User: How does this nanobody sit on its target, a Lar family restriction alleviation protein from Zoogloeaceae?

Target: MIPDALPCPFCGGAATVEDEPWVFGVRIARGLCLDCGAHGKEVQFRPGPDDGARDEAHYAAACAWNTRA

Starting nanobody: QVQLQESGGGLVQAGGSLRLSCAASERLDNFKIMGWFRQGPGKEREFAAAISIKIDRTYYADSVKGRFTISRDNDKNTVYLQMNSLKPDDTAVYYCAALVRSKGGYYYEPNFYDYWGQGTQVTVSS

A model of the two together, with the target as the first chain:
Amino acid sequence: MIPDALPCPFCGGAATVEDEPWVFGVRIARGLCLDCGAHGKEVQFRPGPDDGARDEAHYAAACAWNTRA
Amino acid sequence: QVQLQESGGGLVQAGGSLRLSCAASERLDNFKIMGWFRQGPGKEREFAAAISIKIDRTYYADSVKGRFTISRDNDKNTVYLQMNSLKPDDTAVYYCAALVRSKGGYYYEPNFYDYWGQGTQVTVSS
Repeated sequence: MIPDALPCPFCGGAATVEDEPWVFGVRIARGLCLDCGAHGKEVQFRPGPDDGARDEAHYAAACAWNTRA
Repeated sequence: QVQLQESGGGLVQAGGSLRLSCAASERLDNFKIMGWFRQGPGKEREFAAAISIKIDRTYYADSVKGRFTISRDNDKNTVYLQMNSLKPDDTAVYYCAALVRSKGGYYYEPNFYDYWGQGTQVTVSS
């Protein structure tokens, strides 16, 4: 089950999960506020031949985003 | 009530290009994210591209990366999808979508978006 990302804990704005390149073939996934640009804890992953690793990383990033400090 | 109107669809030969437009009834800065989805014959609606309006991030489905470019013109309240190197598999109805509400979700899922256009047909012949 993939959790819904919650609204931004800082500004209440809209939020999503994204990933981007990092270094040496590693990518990072994170929650991201579409209003203020705040981001959550970064989850590193290596893309495989299918979407499995990315999906797991997005799930973990959403969970971390939903866990407020 | 937000209205979205797609235009620019049509028939094009494989390898050709089209530019789709999505005109919004409100200023683009009223939206959180706008996206393009497509639905081919007998298939579910699938994500193609999106642009976050306030933080200016773009996202693409793997199937269109390097061929499609999403962009916008704030003065015209319009988002564009430039489609290059078109393939028969790109044949679909293309829908514009927009998120207004402050909520969380996944930009590649249709249920994230609040408003939808009626769609424009793109047909790519071999």

Model: Every structure and binding outcome here is computed, with none measured. Numbering runs sequentially along each chain, without an antibody scheme.

The binder's CDR3 lies along a target strand, where the backbones of K103, G105 and Y107 hydrogen-bond to target A15 or T16. Binder Y106 rests near the target's N-terminus, while binder I33, I55 and F112 gather around target L34. Salt bridges link binder K32 and K54 to target D35, and binder R57 to target E18 and E20.

User: What does L99->F + G104->A do? Binder L99 grazes target A14, and G104 brushes target A5, L6, P7 and A15.

Model: Computed binding goes down, and no reliable pose emerges. Both edits add bulk where room may be scarce, but either could be responsible. The starting design stays.

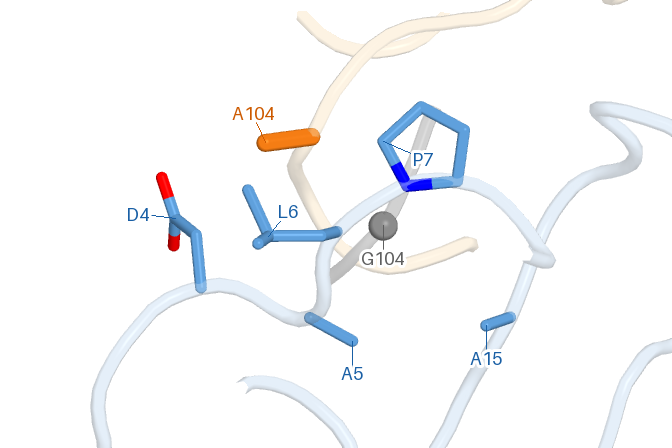
G104->A beside target D4, A5, L6, P7 and A15, with the old side chain gray, the new one orange and target residues blue. Each close-up shows one of several predicted models, with close polar atoms joined by dashes; the text goes by what most predictions agree on, which may be fewer bonds.

User: And R101->F + F112->I? R101 only skims target A14, while F112 rests on target L34.

Model: Predicted binding is far weaker, so both are dropped. The binder cannot be placed with confidence. Isoleucine may cover target L34 less well than a broad ring, though that effect is not isolated.

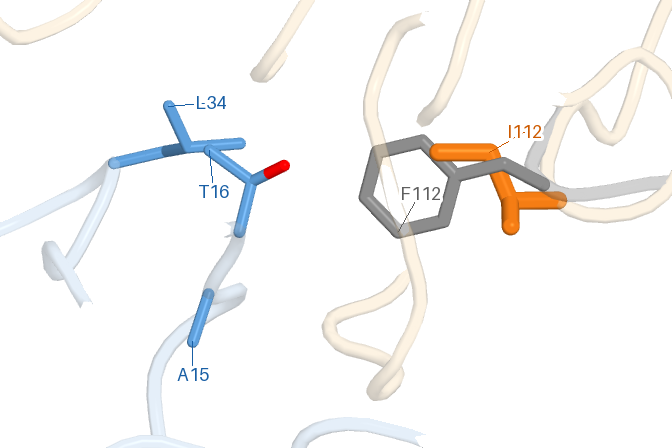
F112->I overlaid on the earlier design's pose, near target A15, T16 and L34.

User: What about K103->S + Y106->W + Y107->F? K103 and Y107 make backbone bonds with the target strand, and Y106 touches target I2, P3 and V17.

Model: The calculation strongly disfavors this variant and leaves its pose uncertain. Tryptophan might fit poorly by the target's N-terminus, but the three edits cannot be separated, and none is kept.

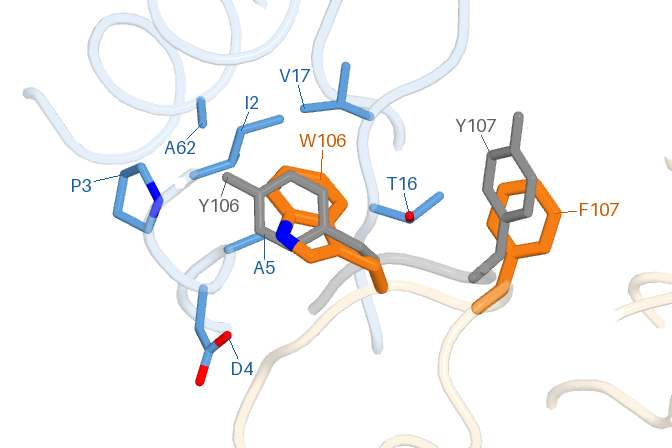
Y106->W + Y107->F among target I2, P3, D4, T16 and V17.

User: Binder Y108 lies against target H58 and hydrogen-bonds to it. What happens with Y108->W?

Model: Computed binding is about the same, so tyrosine stays. Tryptophan keeps the packing without the hydrogen bond, and binder Y106 gains contact with target D4. That bond therefore seems dispensable.

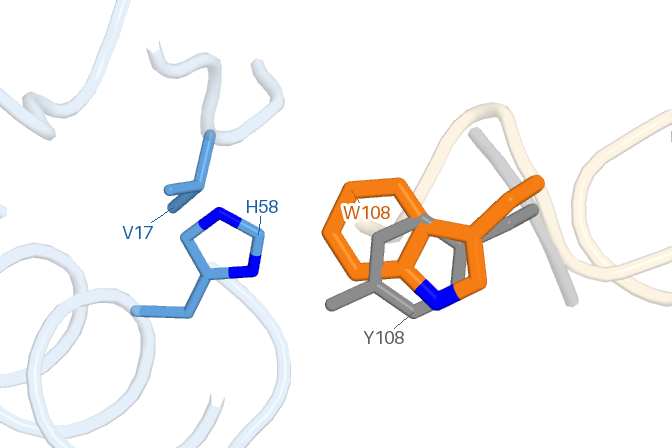
Y108->W beside target V17 and H58.

User: How does S52->K + K103->R + Y106->R fare? S52 grazes target L34, K103 pairs with target A15, and Y106 covers target I2, P3 and V17.

Model: It is predicted to impair binding severely and is set aside. There is no dependable pose to explain why, although a long, charged lysine beside the hydrophobic target L34 is one suspect.

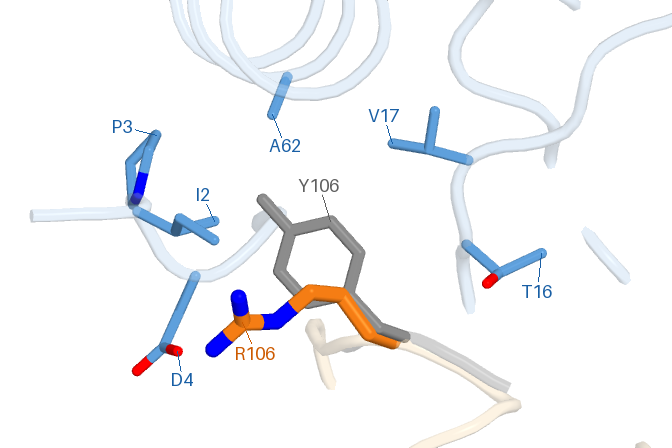
Y106->R overlaid on the earlier design's pose, near target I2, P3, D4 and V17.

User: What of I55->Y + Y106->K? I55 sits against target L32 and L34, and Y106, besides its packing, bonds to the backbone of target P3.

Model: Predicted binding is stronger, making this the best design so far. Y55 lies along target L34 through G37 and hydrogen-bonds to that loop's backbone, while binder K54 trades its salt bridge with target D35 for a backbone bond. K106 packs against target I2, bonds to its backbone and forms a salt bridge with target D4. That charge pairing plausibly helps, but this variant alone cannot divide the credit.

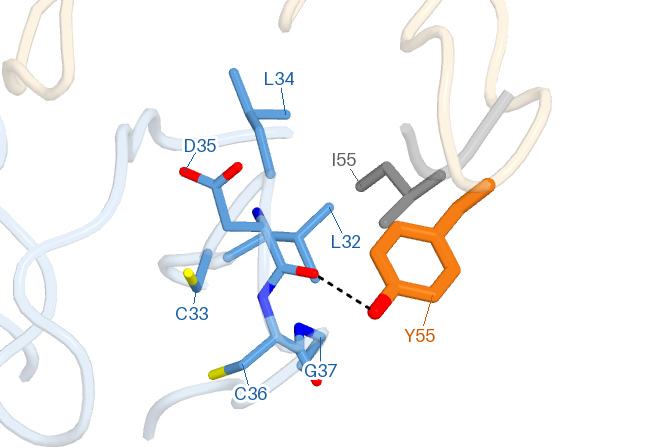
I55->Y beside target L32 through G37.

User: On that design, what does S102->Y do? The serine rests on target G13.

Model: Computed binding falls sharply, with no trustworthy pose, so serine stays. Packing against a glycine means approaching the target's backbone closely, which probably leaves no room for a ring.

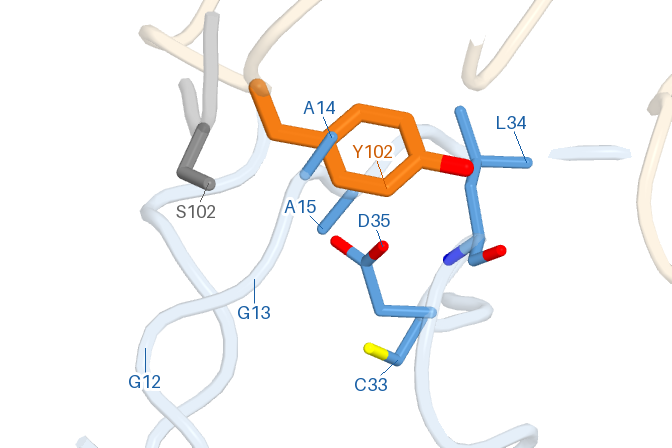
S102->Y overlaid on the earlier design's pose, near target G12, G13, A14 and D35.

User: And R101->G + S102->D + N111->G? R101 skims target A14, S102 meets target G13, and N111 has no lasting target contact.

Model: The calculation favors it, and all three edits join the best design so far. G101 still skims target A14, G111 makes no steady contact, and D102 stays on target G13 despite the like charge of target D35 nearby. Binder F112 now lies against target T16 and L34. The glycines may let CDR3 settle differently, but the contacts single out no edit.

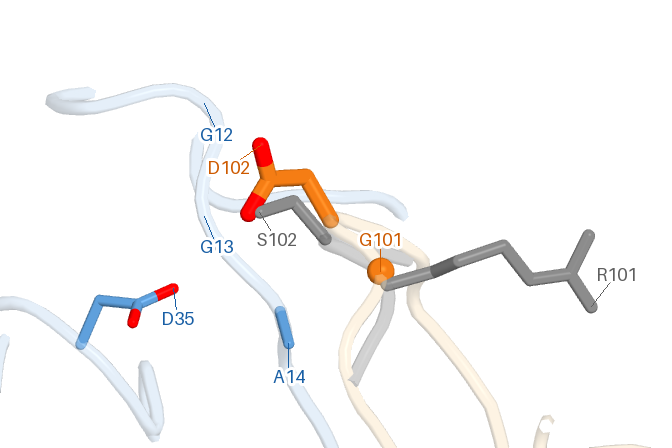
R101->G + S102->D beside target G12, G13, A14 and D35.

User: What about S52->D + G104->I + G105->P? S52 grazes target L34, G104 brushes target D4 through P7 and A15, and G105 makes backbone bonds with target A5, A15 and T16.

Model: Predicted binding is much weaker, the pose is unresolved, and the edits are discarded. Proline has no backbone NH to donate, so it could break the strand pairing. Crowding by isoleucine or a charge beside target L34 could also contribute.

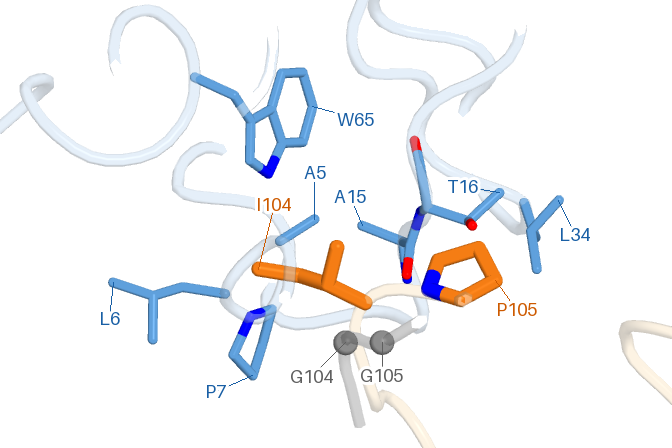
G104->I + G105->P overlaid on the earlier design's pose, near target A5, L6, P7, A15 and T16.

User: Binder Y55 touches target L34, D35 and G37 and hydrogen-bonds to that loop's backbone. What does Y55->V do?

Model: Computed binding goes up, and valine is carried forward. It packs only against target L34, while binder K54 exchanges its backbone bond for the salt bridge with target D35 again. A compact hydrophobic side chain may cover the leucine while leaving room for that charge pair, apparently outweighing tyrosine's hydrogen bonds.

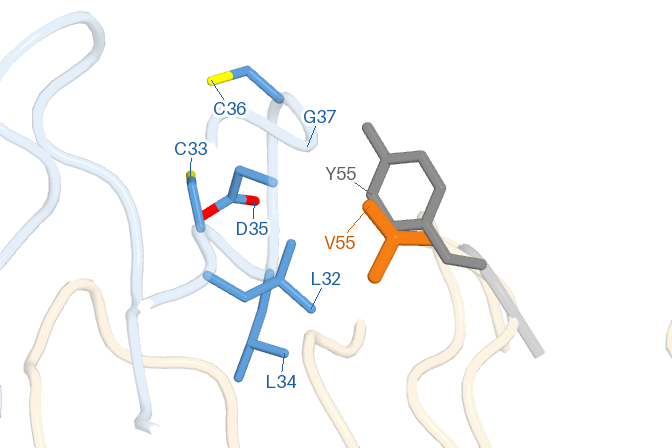
Y55->V beside target L32 through G37.

User: And K103->R, where the lysine's backbone pairs with target A15?

Model: Predicted binding hardly moves, so lysine remains. Arginine makes the same bond, as expected of a contact formed by the main chain.

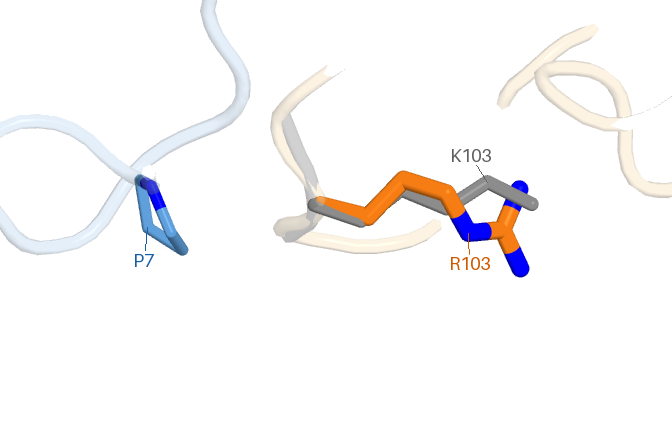
K103->R near target P7.

User: Binder D102 sits on target G13, close to the negative target D35. What does reverting it with D102->S do?

Model: The calculation has no real preference, and aspartate stays. Serine keeps the packing and removes the like-charge pairing. This suggests that the earlier gain owed more to one or both new glycines than to aspartate.

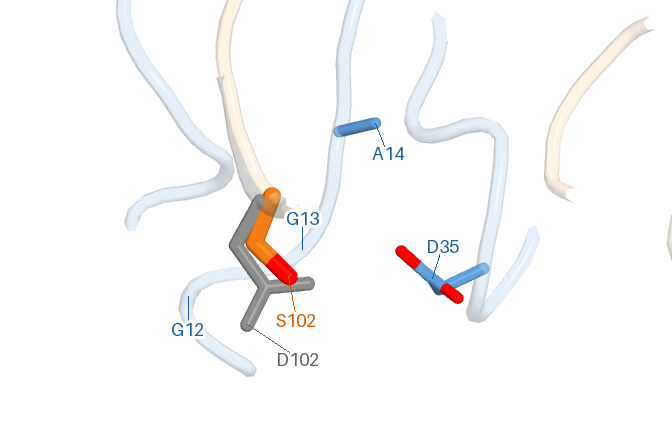
D102->S beside target G12, G13, A14 and D35.

User: How about D102->I + G104->N? D102 meets target G13, and G104 lightly touches target D4 through P7 and A15.

Model: Computed binding drops steeply, so neither is kept. I102 packs against target P7, G13 and A14, and N104 against target D4. However, binder K103 and G105 lose their backbone bonds to target A15, and G105 also loses its bond to target A5. The larger side chains seem to pry the loop off the strand.

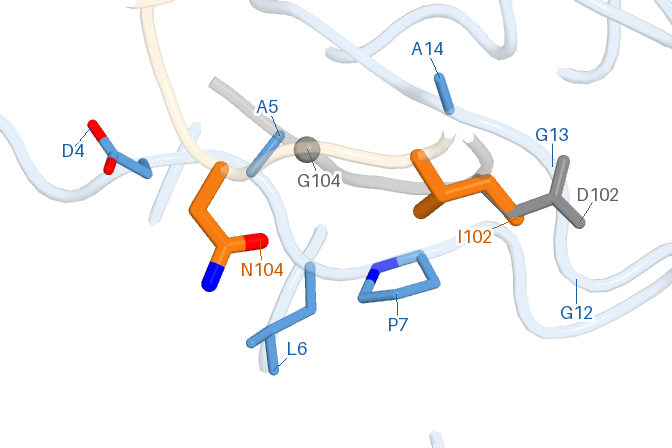
D102->I + G104->N among target D4 through P7 and G12 through A14.

User: What does G105->E + F112->G do? G105 bonds through its backbone to target A5, A15 and T16, and F112 covers target L34.

Model: This pair is heavily disfavored by the calculation and is dropped, with no convincing pose found. Glutamate may crowd the backbone pairing, and glycine removes a hydrophobic ring. Either might be enough.

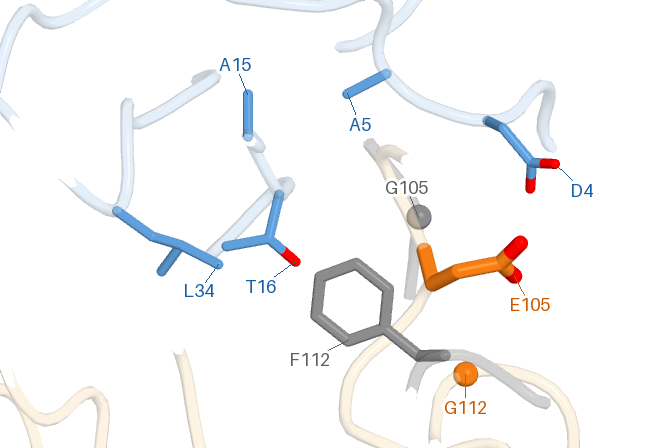
G105->E + F112->G near target D4, A5, A15, T16 and L34.

User: And D102->L + K103->Y, replacing the residues that rest on target G13 and pair with target A15?

Model: Predicted binding is far weaker, leaving the best design so far unchanged. Both new residues make only glancing contacts, and position 103 loses its backbone bond. Binder K32 also slips off target A14, and binder G105 loses its bond to target A5. Bulk at 102 again looks a likely cause, though tyrosine may share the blame.

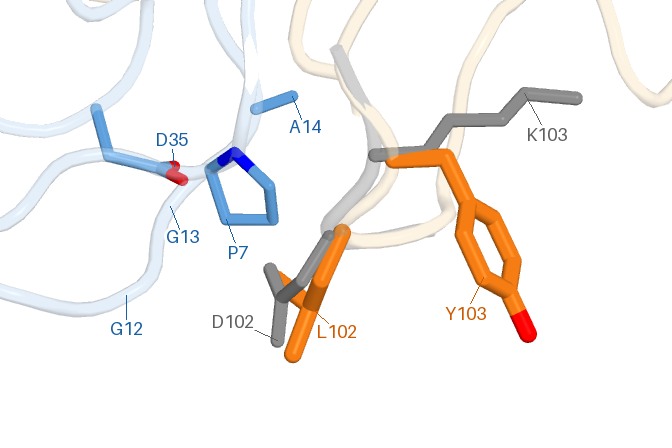
D102->L + K103->Y near target P7, G12, G13, A14 and D35.

User: Binder K106 contacts target I2 and forms a salt bridge with target D4. What happens with K106->Y?

Model: This reversion is predicted to impair binding greatly, so lysine stays. Tyrosine recovers its packing against target I2, P3 and V17, and binder Y108 bonds to target H58 again, but the salt bridge and the bond to the backbone of target I2 are gone. This single edit isolates lysine's value in the present design, which probably comes from those polar contacts.

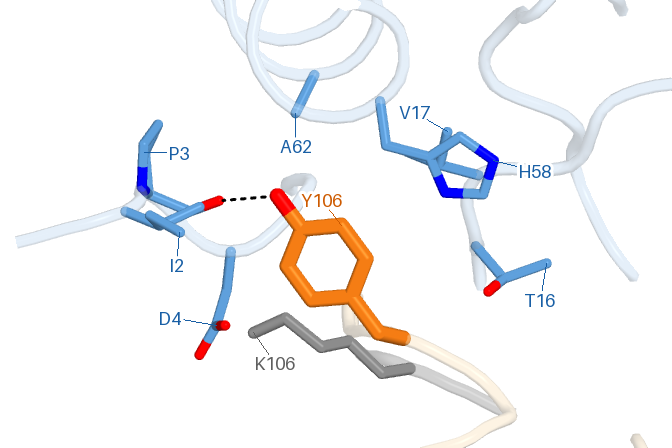
K106->Y among target I2, P3, D4, V17 and H58.

User: How does N30->S + K103->R + P110->A fare? Binder N30 and P110 have no lasting hold on the target, while K103 pairs with target A15.

Model: Computed binding is essentially unchanged, and the edits are not adopted. S30 and A110 make no persistent contact either, and R103 keeps the backbone bond, which probably explains the indifference. Binder R57 gains packing against target L32 and loses its salt bridge to target E20.

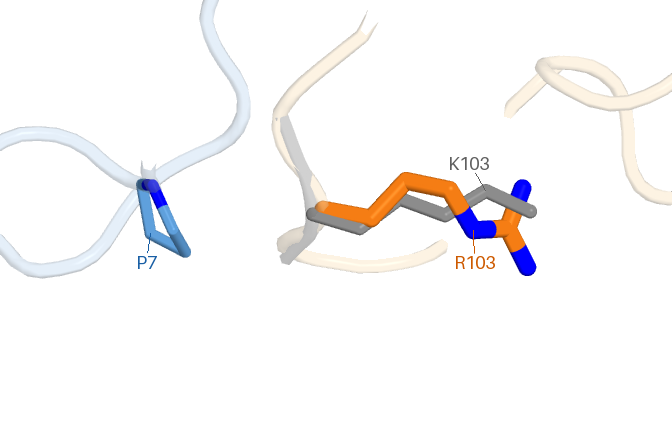
K103->R beside target P7.

User: What about R57->Y? The arginine pairs with target E18 and E20, near the positive target R30.

Model: Computed binding goes down a long way, and arginine is retained. Tyrosine hydrogen-bonds to target R30 and leans on target L32, but these contacts apparently cannot replace the salt bridges to the glutamates.

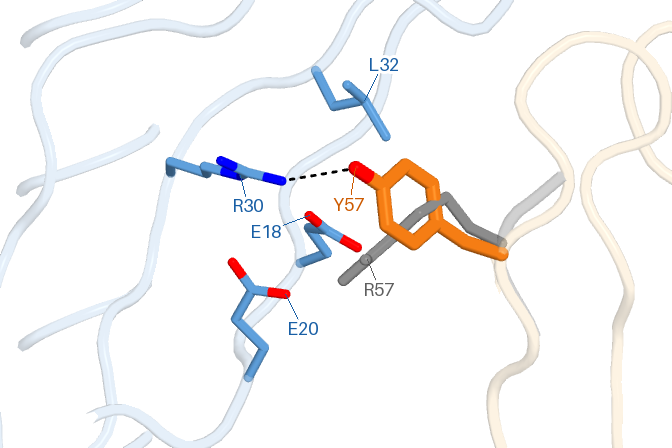
R57->Y beside target E18, E20, R30 and L32.

User: Which design comes out best?

Model: The one carrying I55->V + R101->G + S102->D + Y106->K + N111->G. Its predicted binding is far stronger than the starting design's, and its interface is modelled with confidence.

Final nanobody: QVQLQESGGGLVQAGGSLRLSCAASERLDNFKIMGWFRQGPGKEREFAAAISIKVDRTYYADSVKGRFTISRDNDKNTVYLQMNSLKPDDTAVYYCAALVGDKGGKYYEPGFYDYWGQGTQVTVSS

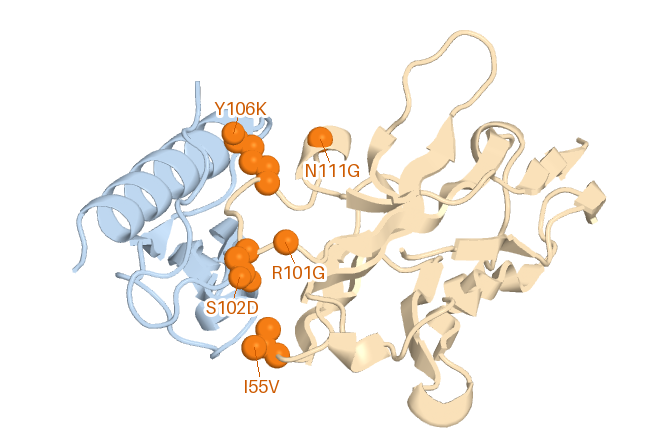
The whole final complex, with the target pale blue, the binder pale orange and side chains that differ from the start as orange spheres.

User: What does this target want from a binder?

Model: The predictions favor a CDR3 that lies close against the target strand, with the backbones of binder 103, 105 and 107 bonding to target A15 or T16. That seems to call for glycine at 104 and 105 and a small polar residue, serine or aspartate, at 102. Glycine at 101, 111 or both may also help.

They also favor positive side chains facing the target's acidic residues. Single edits support binder K106 beside target D4 and binder R57 beside target E18 and E20. Binder K32 and K54 pair with target D35, though neither is varied. Target L34 is covered by the hydrophobic binder residues I33, V55 and F112, with valine preferred over tyrosine at 55.

The calculation disfavors tyrosine at binder 57, 102 or 106. Hydrophobic bulk at 102, any side chain at 104 or 105, and loss of the ring at 112 also look best avoided, though that evidence comes mostly from combined edits.